An Antibody Fv Against a LuxR-Type Helix-Turn-Helix Domain: Interface Notes

The target was a HTH luxR-type domain-containing protein from Nitrospinota; domains of this family typically bind DNA. No molecule described here was made or tested: the structures and the outcomes alike are computed.

Target sequence: MKWSEKLSPREIEVCGVLAVGNTDREISQILGISLYTVKTHLRNIYSKTEIKNRTSLAVEILKSKNTQKA

Starting antibody, VH and VL: VH: QVQLQQSGPGLVKPSQTLSLTCGISGDSISNSKLSWNWLRQSPSRGLEWLGRTYYKSEFWNDYAVSMKSRITINPDTSRNQFSLQLNSVTPEDTAVYYCARTPAEPVPFIPSDLHVWGRGTLVTVSS VL: QSVLTQPPSASGTPGQRVTISCSGSSSDMGGFFVNWYQQVPGKPPKLLIYYARLRPSGVSDRFSGSKSGTSASLAISGLQSEDEADYYCEAIDVLSDLGVFGGGTKLTVL

The predicted pose of the binder on its target:
Amino acid sequence: MKWSEKLSPREIEVCGVLAVGNTDREISQILGISLYTVKTHLRNIYSKTEIKNRTSLAVEILKSKNTQKA
Amino acid sequence: QVQLQQSGPGLVKPSQTLSLTCGISGDSISNSKLSWNWLRQSPSRGLEWLGRTYYKSEFWNDYAVSMKSRITINPDTSRNQFSLQLNSVTPEDTAVYYCARTPAEPVPFIPSDLHVWGRGTLVTVSS
Amino acid sequence: QSVLTQPPSASGTPGQRVTISCSGSSSDMGGFFVNWYQQVPGKPPKLLIYYARLRPSGVSDRFSGSKSGTSASLAISGLQSEDEADYYCEAIDVLSDLGVFGGGTKLTVL
């Protein structure tokens, strides 16, 4: 998670919830923040990481997990 | 109703492999919304998550960093169960071992019956 | 070596509100999901709170949770004799999915 070093604690939480396919509204519900705040966090995340879109961001987050094939 | 049924020996000698099995009834180990965990609890070390298996197109494992060199969790779809193997045990591995079903991923809400735990199996590591 | 610190014991009388703290070693609890579990002796843990504040369906609204700064808190309002149990916090790194448990708090209802 090389890009996570620039992210705020809340932005890290948004990333973790986003990577598994939650919508902005679901992220809002899980984290207990407004939909507007979710969208603001996402804008800041894209800017800080220089990742272009949601799909690319999710791929980068999943690459950093310590998951292995069973 | 989902139930988890644990089995395996309660006594293991040092340096041997601890081996436990968790059978699943009322759900499928291939249910991609869920993950299948092993945990343990001892007076000296408290509660510890050991690892999990889950299905996303194929089976994947996550292991606690401290256990990664010694642990294997194997899903078995034909028997609808998952096993724990912990190699090279010492008396410090003495604990009550639990299997548990939890969500595979963050979800907006968790119903009361989604988390399911086995009853626990005391495993003593002693010569 | 992440360690979650909980007080080893807590107590209250029926009807009181009791809080149990859970704190990380030195850093912000941000970036972690916090769960709370209740364990009655001889039984496995039961989930009370997830994502620091949410209750599974069927868990009494007398249980509530919060997270702020370096700590998380479980609150039990309207304390009842059946609340006497051990309580554990768990912190899960939202990026790695790796978690650790606190040492537990034994709650006594006087």

Residues are numbered sequentially along each chain as shown, not by an antibody numbering scheme.

In the starting model, the two antibody chains divided the target between them. CDR-H2 of the VH lay along the target's C-terminal tail, where Trp60 covered Thr67, Gln68 and Lys69, while Phe59 and Asn61 made backbone-to-backbone hydrogen bonds with Ala70 and Gln68. In CDR-H3, Pro106 rested against target Val20 and Pro108 against Glu26, Gln29 and Ile30. The VL covered the helical face: Phe33 met target Val17 and Ile30, Val94 met Ile12, Glu13 and Gly16, and Leu95 met Met1 and Ile12. Polar contacts framed this greasy centre, including Arg53 of the VL with the backbone of target Gln29 and Ile30, and Lys67 of the VL with target Glu13.

1. The first variant carried isoleucine in place of Leu95 in CDR-L3 of the VL. It was predicted to bind more tightly than the starting design and became the incumbent. Leu95 had touched target Met1 and Ile12; Ile95 kept Ile12 and reached Trp3 and Cys15, although neighbouring Val94 lost its contact with Gly16. Both side chains are hydrophobic and equal in size, so the difference probably lay in shape: isoleucine branches closer to the backbone.

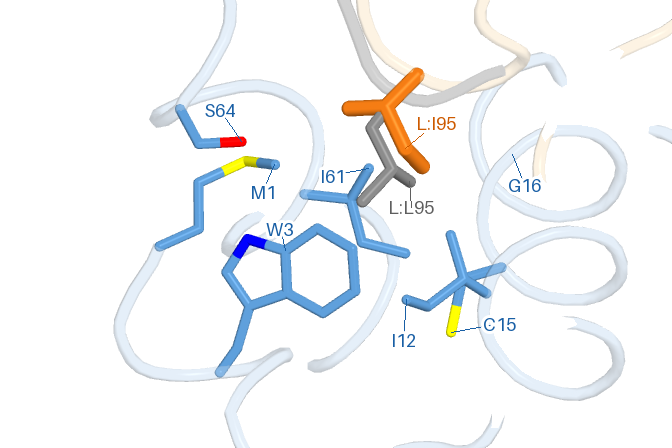
Isoleucine (orange) in place of Leu95 (gray) in the VL, with target residues Met1, Trp3, Ile12, Cys15, Gly16, Ile61 and Ser64 in blue. Each close-up shows one of several predicted models, with close polar atoms joined by dashes; the text counts only contacts that most of the models share.

2. Next came tyrosine in place of Asp97, also in CDR-L3 of the VL. This variant outperformed the incumbent in silico and replaced it. Asp97 had formed a salt bridge with target Lys65, whereas Tyr97 held no lasting contact with the target. The contacts therefore do not explain the gain; they suggest only that this salt bridge was dispensable.

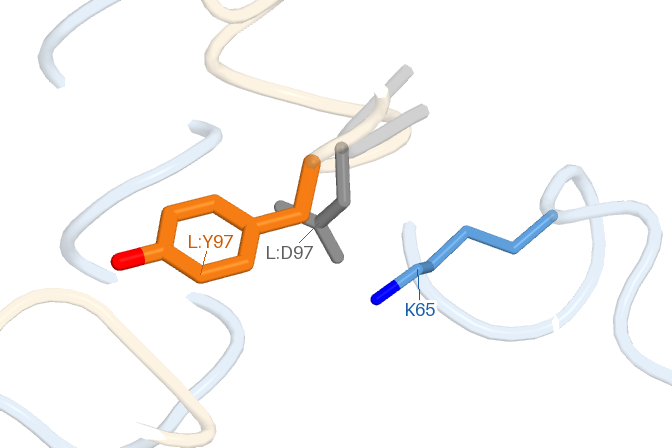
Tyrosine in place of Asp97 in the VL, with target residue Lys65.

3. Glutamine in place of Arg53, in CDR-L2 of the VL, was expected to reduce affinity, and the incumbent stood. The arginine side chain had hydrogen-bonded to the backbone of target Gln29 and Ile30. Gln53 made only marginal contact there, and Phe109 of the VH lost its contact with Gln29, though Pro108 of the VH regained Ile30. Glutamine is polar but shorter and uncharged, which may be why it failed to replace the arginine's hydrogen bonds.

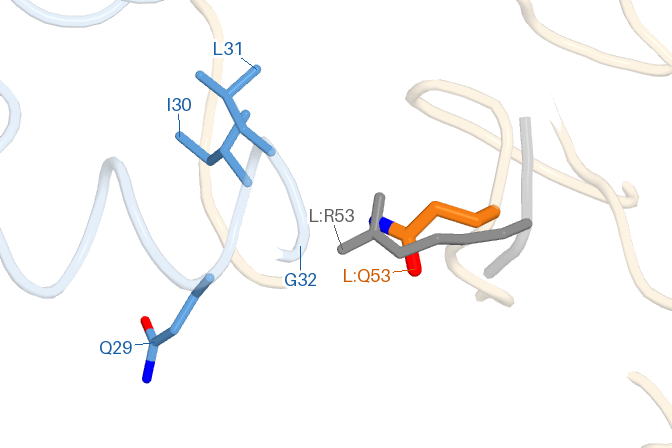
Glutamine in place of Arg53 in the VL, with target residues Gln29, Ile30, Leu31 and Gly32.

4. This variant combined two substitutions: aspartate in place of Pro108 in CDR-H3 of the VH, and lysine in place of Ile95 in CDR-L3 of the VL. The modelled interaction became far weaker, and the incumbent was kept. Pro108 had rested on target Glu26 and Gln29, and Ile95 on Trp3, Ile12 and Ile61. The variant's predicted placement was too uncertain for its new contacts to be read. Placing charge at two nonpolar contact points plausibly hurt, but the pair cannot be separated here.

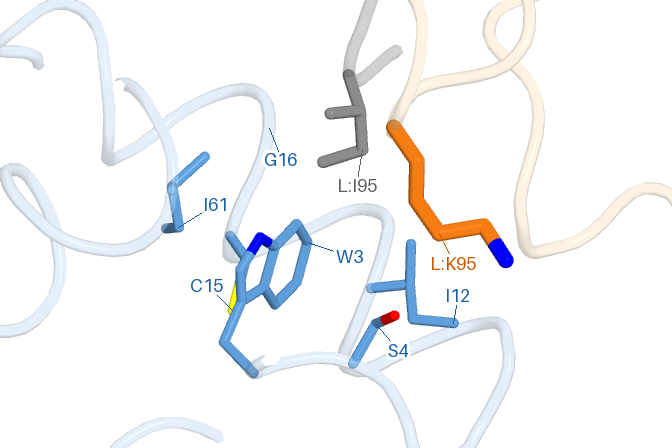
Lysine in place of Ile95 in the VL, with target residues Trp3, Ser4, Ile12, Cys15, Gly16 and Ile61.

5. With tyrosine in place of Val94 in CDR-L3 of the VL, the modelled interface deteriorated, so the incumbent remained. Val94 had touched target Ile12 and Glu13; Tyr94 met Gly16 instead. The backbone hydrogen bond from Gly31 of the VL to Glu13 also disappeared. New VH contacts, from Tyr54 to Thr67, Pro106 to Val17 and Pro108 to Ile30, did not compensate. The likeliest reason is size: tyrosine is much bulkier than valine.

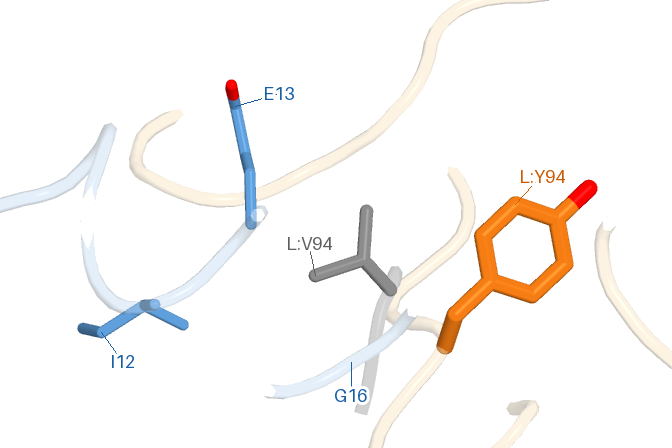
Tyrosine in place of Val94 in the VL, with target residues Ile12, Glu13 and Gly16.

6. Histidine in place of Pro108, in CDR-H3 of the VH, was predicted to bind much more weakly, and the incumbent did not change. Pro108 had sat against target Glu26 and Gln29, but His108 contacted Val20 instead. Arg53 of the VL gained a contact with Gly32. The larger, more polar histidine seems a poor substitute for compact, nonpolar proline here.

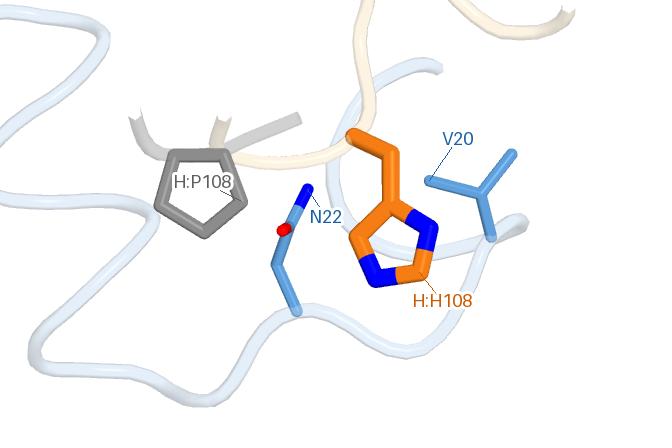
Histidine in place of Pro108 in the VH, the old binder laid onto the new pose, with target residues Val20 and Asn22.

7. Arginine in place of Gly30, in CDR-L1 of the VL, was expected to enhance affinity, and this variant became the incumbent. Gly30 had made only slight contact with target Pro9 and Glu13. The Arg30 side chain hydrogen-bonded to the backbone of Ser4 and Leu7 and lay against Ile12. Nearby, the backbone hydrogen bond to Glu13 passed from Gly31 to Phe32 of the VL, and Val94 regained Gly16. A long side chain able to form hydrogen bonds, where there had been none, probably accounts for the gain.

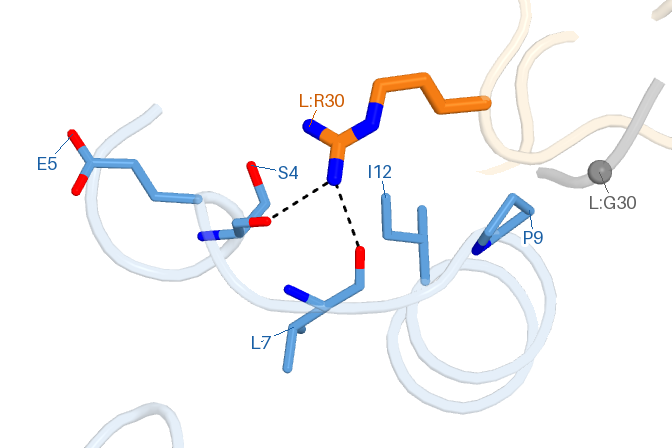
Arginine in place of Gly30 in the VL, the old binder laid onto the new pose, with target residues Ser4, Glu5, Leu7, Pro9 and Ile12.

8. Leucine in place of Phe59, in CDR-H2 of the VH, left predicted binding essentially unchanged, and the incumbent was retained. Both residues made the same backbone-to-backbone hydrogen bond with target Ala70. Tyr54 of the VH gained a hydrogen bond to Thr67, while Ile95 of the VL lost Met1. The side chain probably mattered little because the backbone supplied the contact.

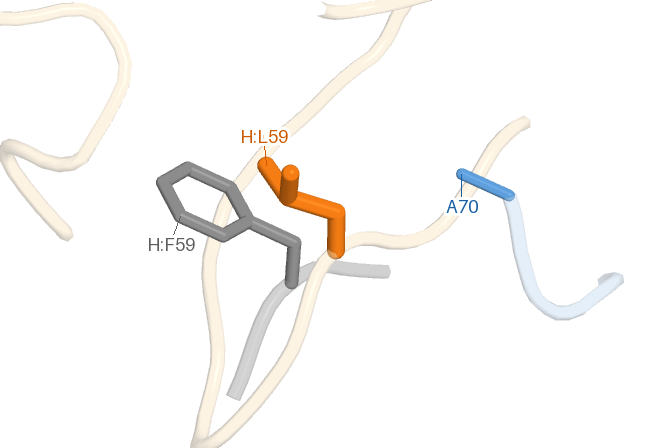
Leucine in place of Phe59 in the VH, with target residue Ala70.

9. Aspartate in place of Phe109, in CDR-H3 of the VH, performed about as well as the incumbent in silico and was not carried forward. Phe109 had touched target Gln29, while Asp109 had no stable partner on the target. Losing an aromatic ring at no clear cost suggests that this contact contributed little.

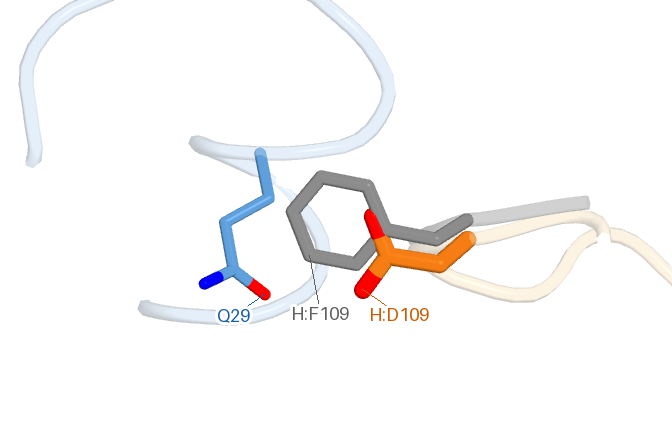
Aspartate in place of Phe109 in the VH, with target residue Gln29.

10. Phenylalanine in place of Ile95, in CDR-L3 of the VL, made the modelled interaction much weaker, leaving the incumbent in place. Phe95 kept target Met1, Trp3 and Ile61 and added Cys15, but lost Ile12. Arg30 of the VL lost its hydrogen bonds to the backbone of Ser4 and Leu7, and Pro106 of the VH lost Ile30. Phenylalanine is also hydrophobic, so its larger ring is the more likely problem.

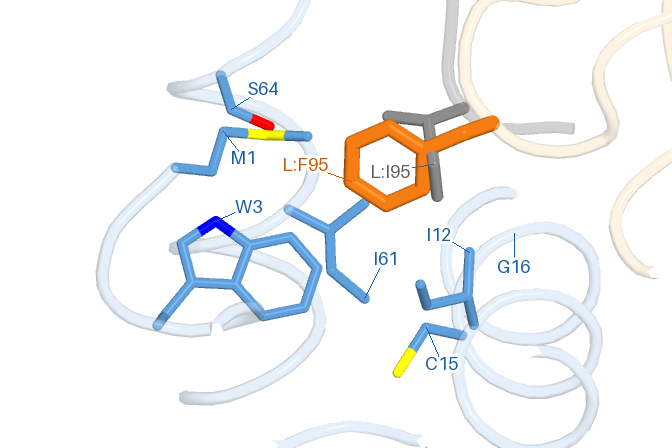
Phenylalanine in place of Ile95 in the VL, with target residues Met1, Trp3, Ile12, Cys15, Gly16, Ile61 and Ser64.

11. Alanine in place of Val107, in CDR-H3 of the VH, gave no meaningful predicted change, and the incumbent was kept. Val107 had only grazed target Ile30; Ala107 grazed Ile30 and Asn22. Pro106 of the VH lost its contact with Ile30. Trimming a side chain that touched so little would be expected to matter little.

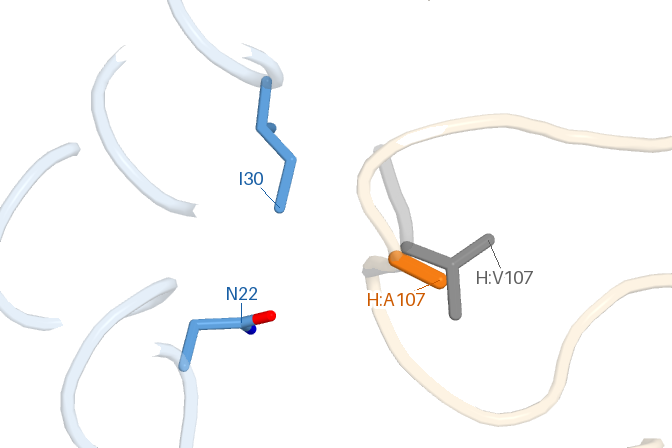
Alanine in place of Val107 in the VH, with target residues Asn22 and Ile30.

12. Tyrosine in place of Ile95, in CDR-L3 of the VL, underperformed the incumbent by a wide margin in silico and was set aside. Tyr95 gained hydrogen bonds with target Ser64 and Lys65 while still touching Met1, Trp3 and Ile61. It lost Ile12, however, and again the Arg30 hydrogen bonds to Ser4 and Leu7 vanished, as did the contact between Pro106 of the VH and Ile30. The added polar contacts apparently did not repay the disruption caused by a larger side chain.

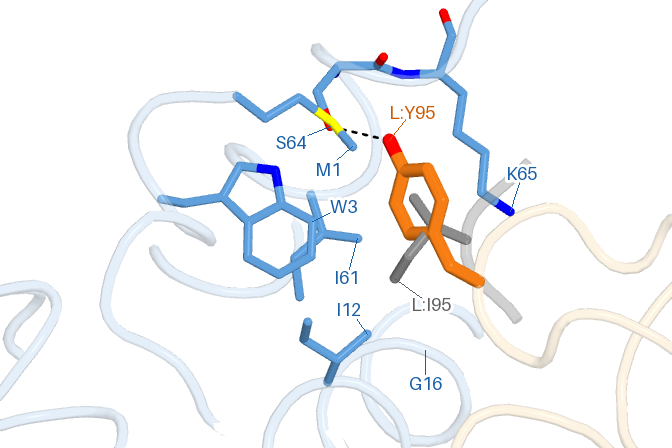
Tyrosine in place of Ile95 in the VL, with target residues Met1, Trp3, Ile12, Gly16, Ile61, Ser64 and Lys65.

13. Tryptophan in place of Phe33, in CDR-L1 of the VL, was predicted to bind more weakly, so the incumbent stayed. Phe33 had bridged target Val17 and Ile30; Trp33 kept only Val17. Also lost were the backbone hydrogen bond from Phe32 of the VL to Glu13, the contact of Val94 with Gly16, and that of Pro106 of the VH with Ile30. Both residues are aromatic, so the extra bulk may be to blame.

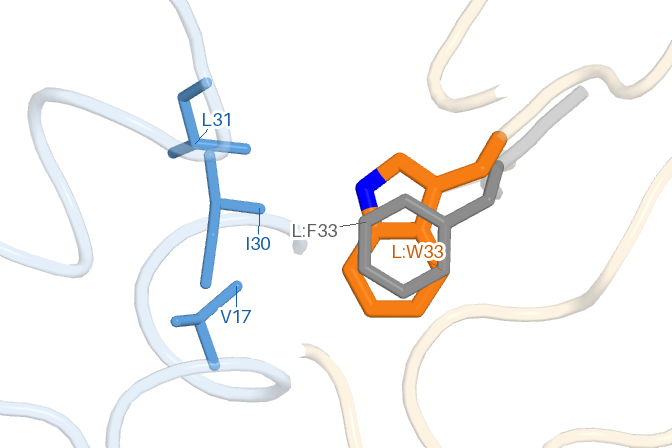
Tryptophan in place of Phe33 in the VL, with target residues Val17, Ile30 and Leu31.

14. Two substitutions came together here: tyrosine in place of Asn61 in CDR-H2 of the VH, and proline in place of Tyr51 in CDR-L2 of the VL. The modelled interface deteriorated severely, and the incumbent was unchanged. Tyr61 still touched target Ala70 but lost the backbone-to-backbone hydrogen bond with Gln68. Pro51 offered Ile30 far less contact than Tyr51 had, perhaps because it lacks the aromatic ring. Pro106 of the VH also lost Val20 and its backbone hydrogen bond to Asn22. The damage cannot be assigned to either substitution.

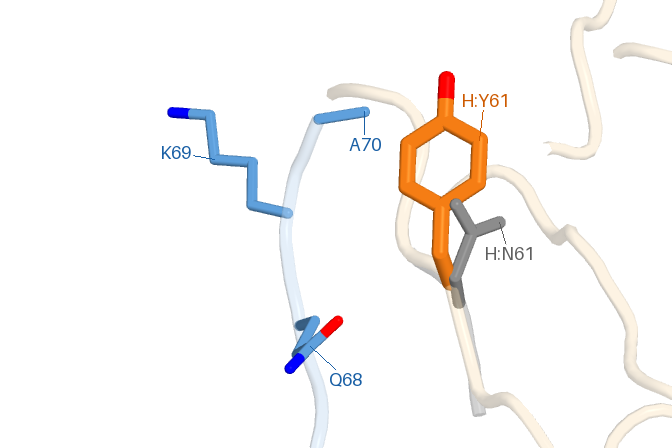
Tyrosine in place of Asn61 in the VH, with target residues Gln68, Lys69 and Ala70.

15. Another pair, both in the VL, placed leucine in place of Pro56 in CDR-L2 and serine in place of Gly99 in CDR-L3. Together they were expected to enhance affinity, and this variant became the incumbent. None of the four residues, old or new, held a lasting contact with the target. The contacts offer no explanation, and the credit cannot be divided.

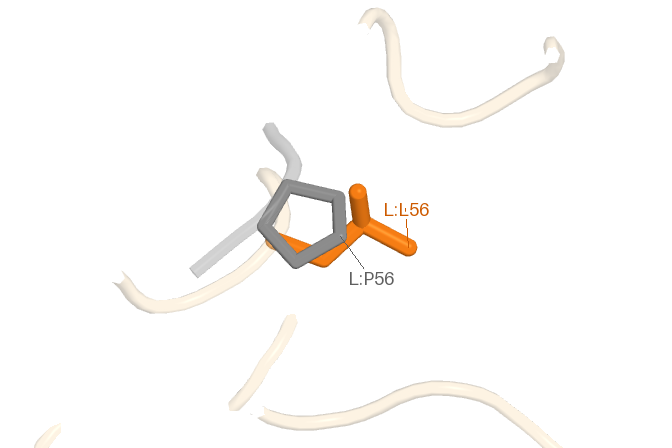
Leucine in place of Pro56 in the VL, with no target residue close enough to be drawn.

16. Tyrosine in place of Val94, in CDR-L3 of the VL, was examined once more, now on the updated incumbent. It was again predicted to bind more weakly, and the incumbent stood. Tyr94 kept target Gly16 but lost Ile12 and Glu13. Ile95 lost Ile12 too, and the backbone hydrogen bond from Phe32 to Glu13 disappeared. New contacts from Phe33 to Glu13 and Leu31, and from Tyr97 to Lys65, did not make up the difference. Excess bulk remains the simplest explanation.

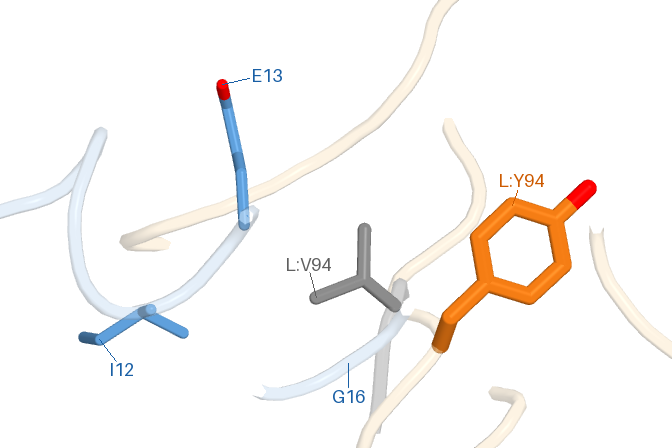
Tyrosine in place of Val94 in the VL, with target residues Ile12, Glu13 and Gly16.

The overall best was therefore the variant with Leu56 and Ser99, which also carried Arg30, Ile95 and Tyr97, all in the VL. It was predicted to bind far more tightly than the starting design.

Final antibody, VH and VL: VH: QVQLQQSGPGLVKPSQTLSLTCGISGDSISNSKLSWNWLRQSPSRGLEWLGRTYYKSEFWNDYAVSMKSRITINPDTSRNQFSLQLNSVTPEDTAVYYCARTPAEPVPFIPSDLHVWGRGTLVTVSS VL: QSVLTQPPSASGTPGQRVTISCSGSSSDMRGFFVNWYQQVPGKPPKLLIYYARLRLSGVSDRFSGSKSGTSASLAISGLQSEDEADYYCEAIDVISYLSVFGGGTKLTVL

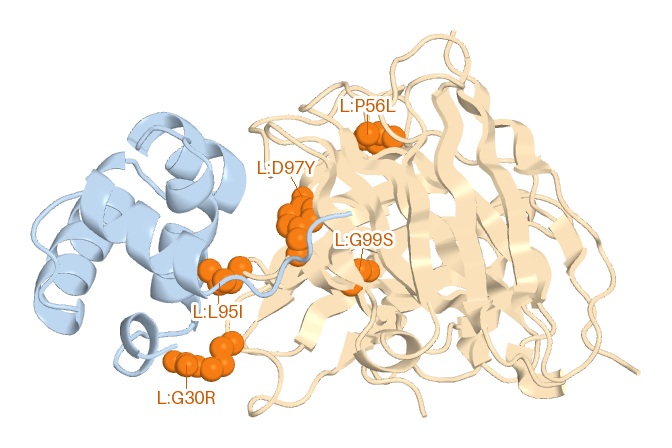
The whole final complex, with the target in pale blue, the binder in pale orange, and the side chains that differ from the start as orange spheres.

What this target wants from a binder, as far as the predictions show, is a compact hydrophobic centre with polar anchors around it. At VL position 95, facing target Trp3, Ile12 and Ile61, they favored isoleucine over leucine and strongly disfavored phenylalanine and tyrosine; lysine was seen only in a failed pair. Position 94 favored small valine over tyrosine in both backgrounds, and position 33 favored phenylalanine over tryptophan. Around this centre, arginine was favored at VL positions 30 and 53, where its side chain can hydrogen-bond to exposed target backbone.

On the VH, the predictions favored proline at position 108 over histidine, with aspartate doubtful because it was tested only in a pair. Positions 59, 107 and 109 tolerated the changes tried. CDR-H2 followed the target's tail partly through backbone hydrogen bonds, but the importance of Asn61, like that of Tyr51 in the VL, was never isolated. The gains with Tyr97 and with the Leu56 and Ser99 pair remain unexplained by contacts, so they are weak grounds for a general rule. Above all, the predictions advise against adding bulk to the tight VL centre, even when it brings new hydrogen bonds.